# Fitting an antibody to a pyrophosphokinase surface

How does a binder satisfy a surface where acidic and basic side chains lie among prolines, valines and an isoleucine? It has to cover nonpolar atoms while leaving each charge a partner or access to water. Here an antibody Fv meets that problem on 2-amino-4-hydroxy-6-hydroxymethyldihydropteridine pyrophosphokinase from Muribaculaceae.

Target sequence: MNRVQHHEAVISLGSNVVEAEAMLREAIARLRLIGSEIVVSQFYNTPDISGSGKVYGNAVLSGVFGLDAVSLQSRCKDIENSMGRRLSSSCVVIDIDIVVFDGEVIRPVDYGREYFTIGMDYIKAGRLLD

Starting design: VH: QVQLQESGPGLVKPSETLSLTCTVSGFSISNGNWHWVRQAPGKGLEWLGVIYLDGEIHYNTPFTSRLTISVDTSKNQFSLKLSSVTAADTAVYYCARGEGSGPSHWGQGTLVTVSS VL: EIVLTQSPDFQSVTPKEKVTITCRASQSVNILLHWYQQKPDQSPKLLIKHANLLESGIPSRFSGSGSGTDFTLTINSLEAEDAATYYCQQRFDSISTFGQGTKLEIK

Antibody residues are marked VH or VL, and unmarked residues belong to the target. Numbering runs sequentially along each chain. All structures and effects on binding are computed judgments of a modelled interface, not measurements. Each design is built on and compared with the reference, the best so far.

## VL S94N

VL S94, in CDR-L3, has no consistent contact with the target. What happens when its hydroxyl gives way to an amide?

Prediction: The design ranks far lower than the start and has no reliable placement on the target. The contacts do not explain why.

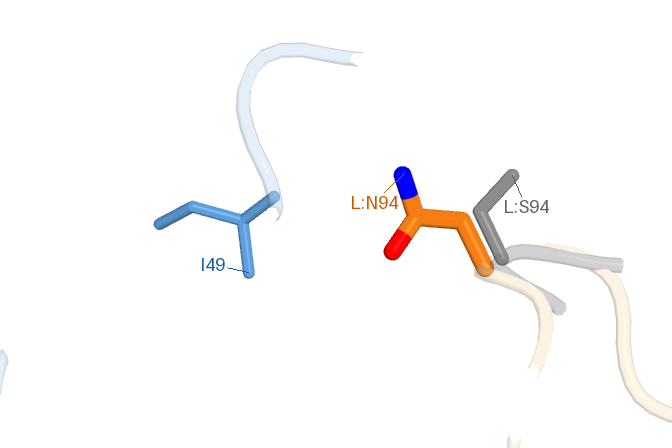
VL S94N overlaid on the reference pose near I49, with the old side chain gray, the new one orange and the target's residues blue. Each close-up shows one of several predicted models, with close polar atoms joined by dashes; some don't hold up in repeat predictions, and the text doesn't count them.

## VL K49A

Framework residue VL K49 lies against D121 and forms a salt bridge with it. How does alanine compare?

Prediction: The swap is very harmful, leaving the binding mode uncertain. A methyl group probably replaces neither lysine's reach nor its charge.

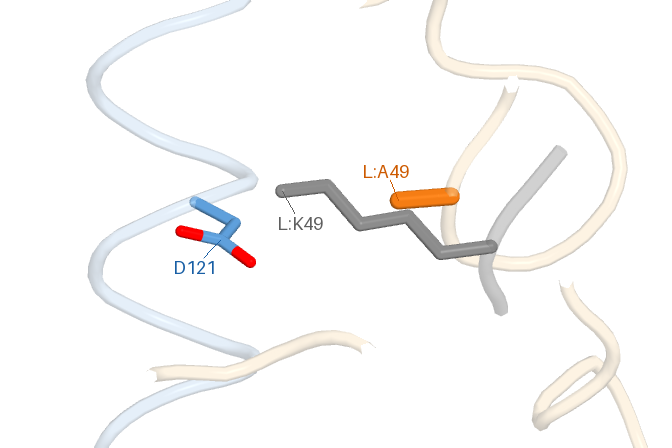
VL K49A beside D121.

## VH D54R

In CDR-H2, VH D54 touches V109 and pairs with R113. What does reversing its charge do?

Prediction: The effect is strongly negative, and no convincing complex emerges. Arginine may repel R113, crowd the site, or both.

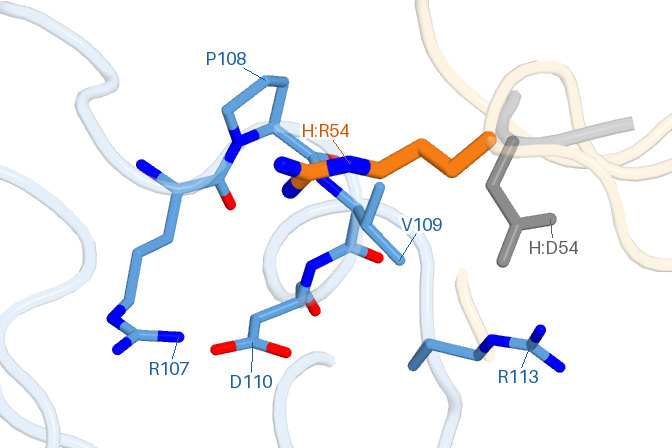
VH D54R overlaid on the reference pose near R107, V109 and R113.

## VH E56R

VH E56, in the same loop, also forms a salt bridge with R113. How does arginine fare here?

Prediction: This is a far poorer predicted binder, with no dependable pose. An attraction to R113 has likely become a repulsion.

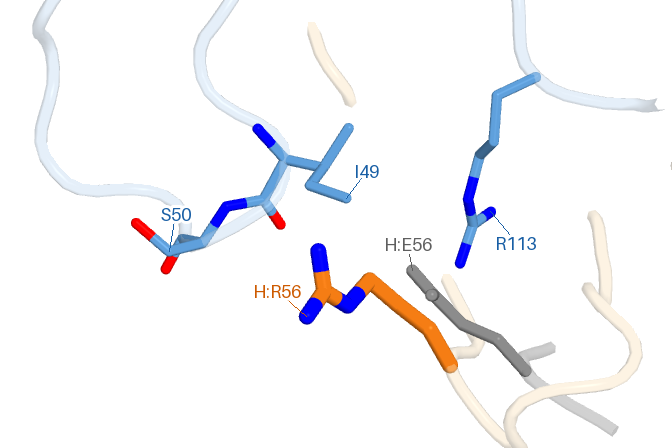
VH E56R with I49, S50 and R113.

## VL F92W

VL F92, in CDR-L3, rests on P47 in a target strand. What comes of a larger aromatic side chain?

Prediction: The design ranks far higher and becomes the reference. Tryptophan keeps P47 and adds T46 and V55, although VH L53 loses touch with P108. The broad indole plausibly buries more of the strand surface.

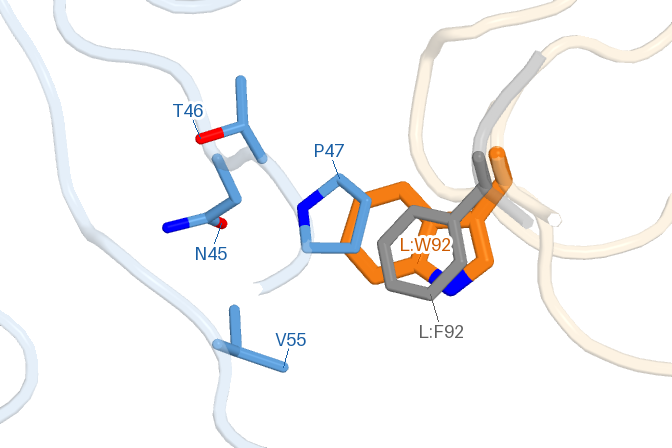
VL F92W with N45, T46, P47 and V55.

## VH D54Q

With VL W92 in place, VH D54 still meets V109 and R113. How does a neutral amide compare with the acid?

Prediction: The two rank about level, and the reference keeps aspartate. Glutamine retains V109 but gives up the salt bridge, while VH L53 regains P108. The bridge may be dispensable here, or the changes may offset each other.

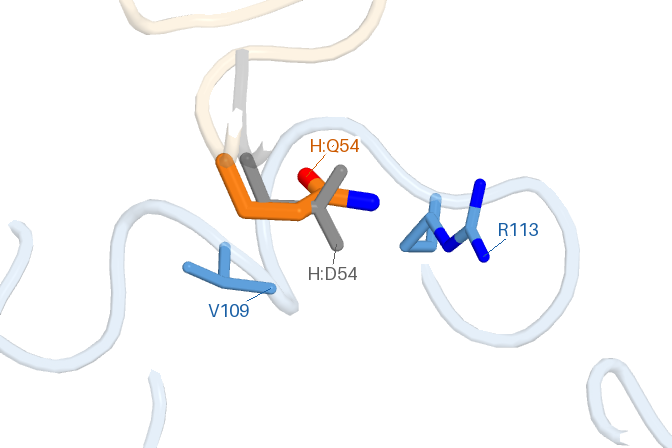
VH D54Q beside V109 and R113.

## VH S101H

VH S101, in CDR-H3, sits against the helical residue T117. What does an imidazole ring do there?

Prediction: The design is far inferior by the score. Histidine only grazes E114, T117 and D121, and the antibody shifts, losing the packing of VL K49 against D121 and of VL L53 against A125. The ring may need more room than the helix allows.

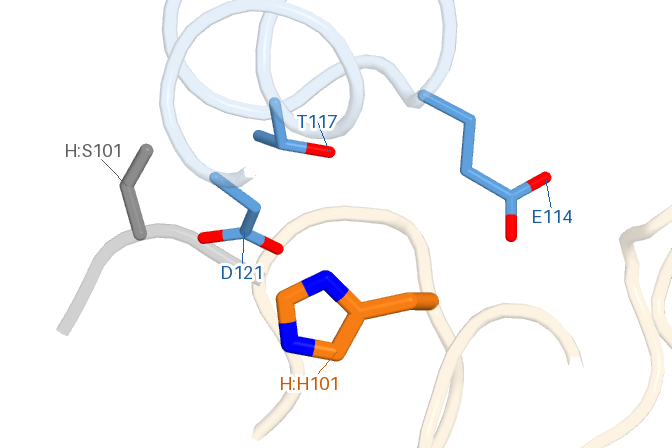
VH S101H near E114, T117 and D121, with the old binder overlaid on the new pose.

## VH S101W

Suppose the same serine, next to T117, becomes tryptophan. What follows?

Prediction: The swap is very harmful, and the antibody cannot be placed with confidence. Both ring substitutions suggest a space suited to a small residue.

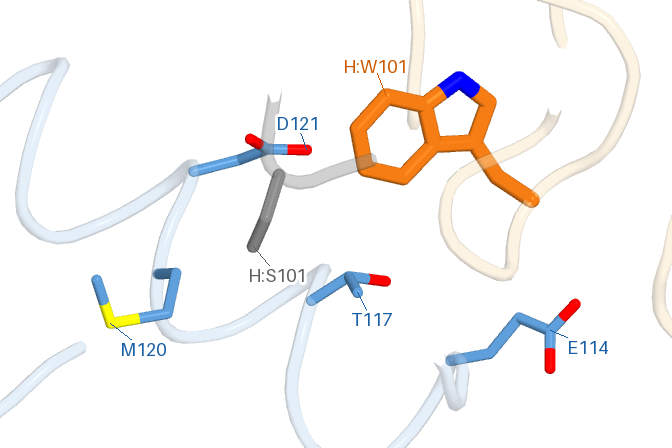
VH S101W overlaid on the reference pose near E114, T117, M120 and D121.

## VL W92Q

VL W92 spans T46, P47 and V55. How does flexible, polar glutamine serve this patch?

Prediction: The design ranks far lower. Glutamine reaches only P47. New contacts from VH L53 to P108 and from VL L32 to P47 apparently cannot make up for the indole.

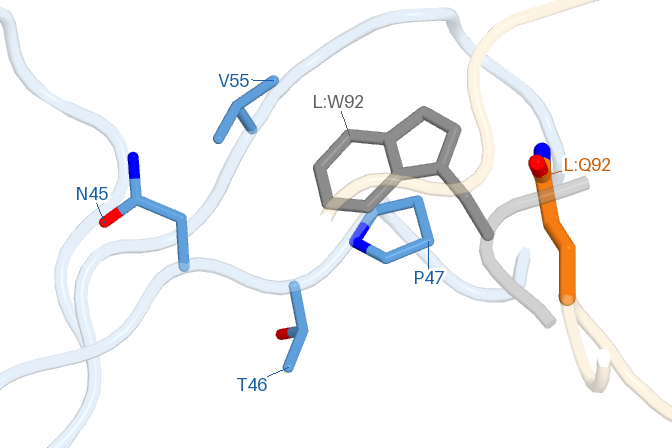
VL W92Q with N45, T46, P47 and V55.

## VL K49R

VL K49 offers D121 both packing and a positive charge. Does it matter if arginine supplies them?

Prediction: This is a poorer predicted binder. Both interactions persist, so the contacts leave the drop unexplained. Perhaps lysine's compact charged tip fits better than a flat guanidinium.

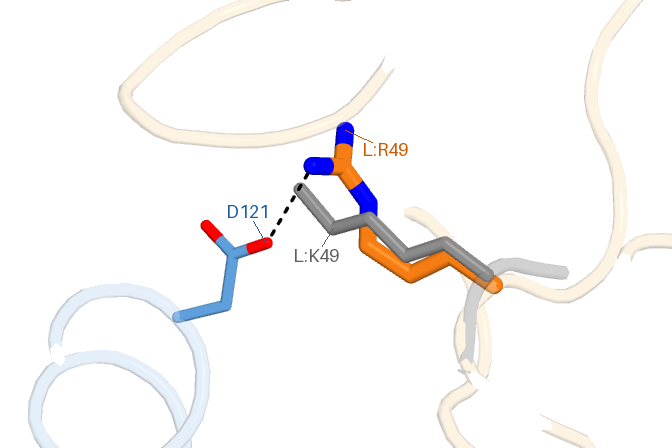
VL K49R beside D121.

## VH G98Q

VH G98, in CDR-H3, makes no lasting contact with the target. What happens when it acquires a side chain?

Prediction: The effect is positive, and VH Q98 joins VL W92 in the reference. Glutamine merely brushes G112 and E114, which hardly accounts for the gain. An influence on loop shape is possible.

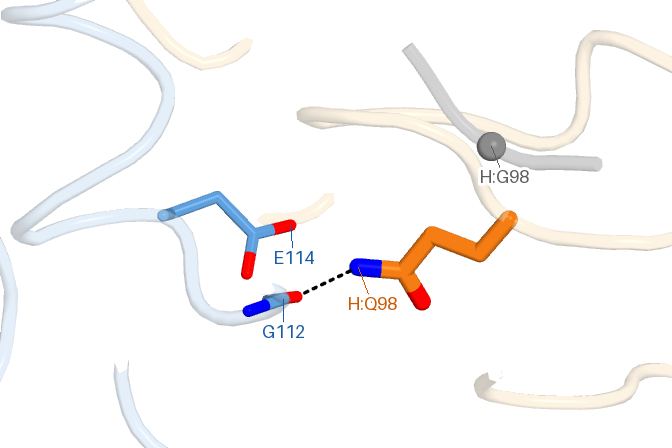
VH G98Q near G112 and E114.

## VH D54Q alongside VH Q98

In this reference, VH D54 touches V109 but no longer bridges to R113. How does glutamine compare now?

Prediction: The design ranks lower, so aspartate stays. The V109 contact survives and VL H50 gains packing against Y122, so the contacts give no clear reason. The same swap is harmless before VH G98Q, suggesting that its effect depends on the surrounding loops.

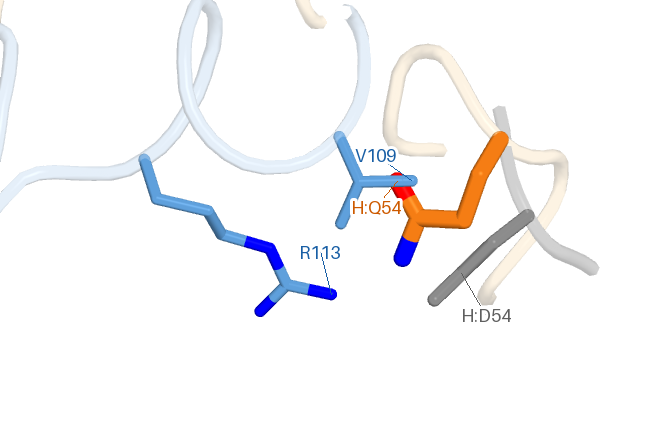
VH D54Q with V109 and R113.

## VL L32H

VL L32, in CDR-L1, nestles against E114 and I118. What does a polar ring do in place of leucine?

Prediction: The effect is strongly negative. The pose moves, and histidine instead touches T46 and hydrogen bonds to the backbone of N45. That bond probably does not repay the lost packing against the helix.

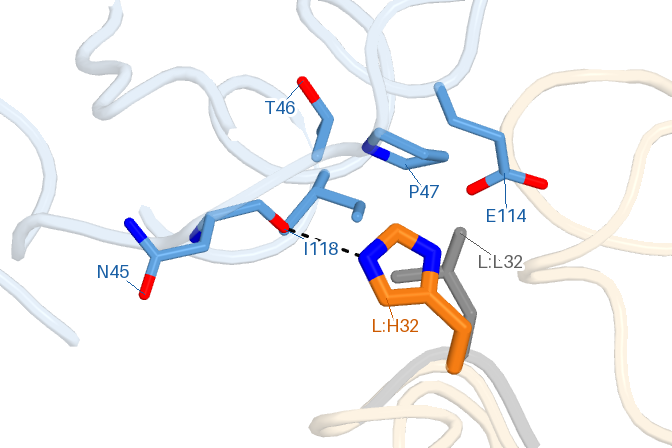
VL L32H with N45, T46, E114 and I118.

## VL W92L

VL W92 now covers N45, T46, P47 and V55. How does leucine, also hydrophobic, compare?

Prediction: It makes a far poorer predicted binder. Leucine holds only P47, which VL L32 now touches too. Hydrophobicity alone seems insufficient.

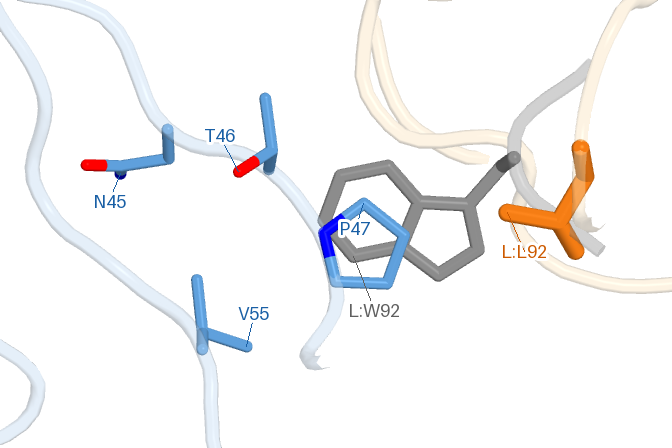
VL W92L with N45, T46, P47 and V55.

## VL W92I

Isoleucine branches closer to the backbone. What happens when it takes tryptophan's place over N45, T46, P47 and V55?

Prediction: The design is far inferior by the score. Again only P47 remains in contact, as with phenylalanine, glutamine and leucine, which points to the indole's breadth as its advantage.

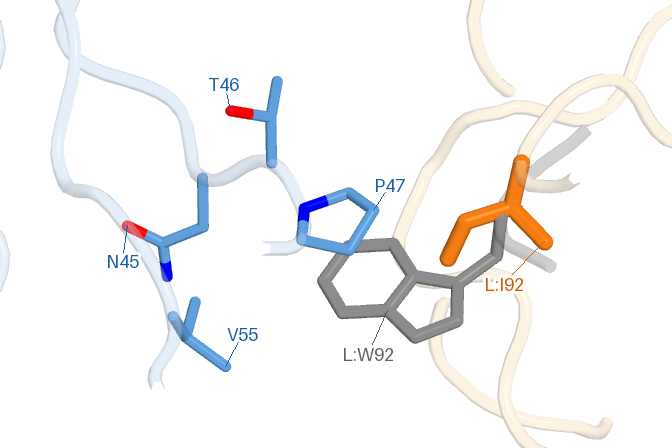
VL W92I with N45, T46, P47 and V55.

## VH G100F

VH G100, in CDR-H3, makes only glancing contact with T117. What does adding a phenyl ring do?

Prediction: The design ranks lower and is set aside. Phenylalanine lies against Y111, T117 and M120, and its backbone hydrogen bonds to T117. These gains do not explain the loss, though the loop may need glycine's backbone freedom.

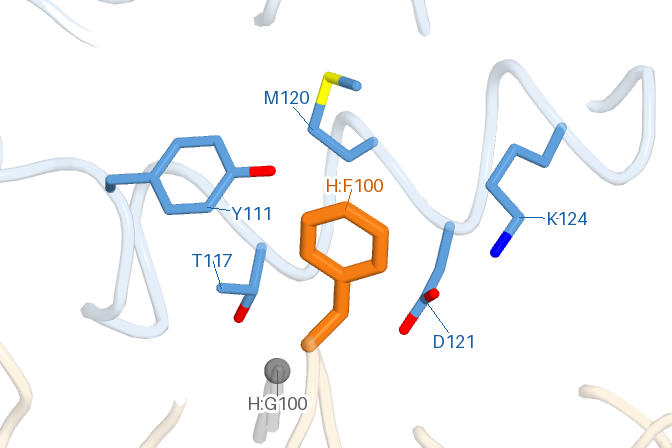
VH G100F with Y111, T117 and M120.

## What does this target want?

The best design overall is VH G98Q/VL F92W, a far better predicted binder than the start, with a confidently modelled interface.

Final design: VH: QVQLQESGPGLVKPSETLSLTCTVSGFSISNGNWHWVRQAPGKGLEWLGVIYLDGEIHYNTPFTSRLTISVDTSKNQFSLKLSSVTAADTAVYYCARQEGSGPSHWGQGTLVTVSS VL: EIVLTQSPDFQSVTPKEKVTITCRASQSVNILLHWYQQKPDQSPKLLIKHANLLESGIPSRFSGSGSGTDFTLTINSLEAEDAATYYCQQRWDSISTFGQGTKLEIK

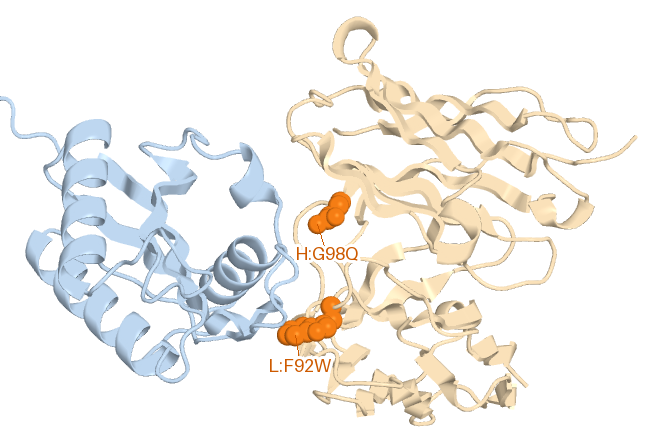
The final complex, with the target pale blue, the binder pale orange, and the VH Q98 and VL W92 side chains as orange spheres.

The predictions favor a broad aromatic, VL W92, over the strand patch around P47, and nonpolar VL L32 against E114 and I118. They also favor opposite charges, with VL K49 at D121 and VH E56 at R113. In the heavy-chain loops, they prefer VH Q98, VH D54 alongside it, and small residues at VH G100 and VH S101, whose serine hydrogen bonds to T117.

The modelled interface also includes a salt bridge from VL R91 to E114 and hydrogen bonds from VL H50 to D121, VL N52 to R127 and VH N33 to the G112 backbone, though no swap tests these.

The predictions disfavor arginine facing R113, rings crowding T117, smaller replacements for VL W92, and even the mild-looking VL K49R and VL S94N. Extra contacts alone do not guarantee a better predicted binder.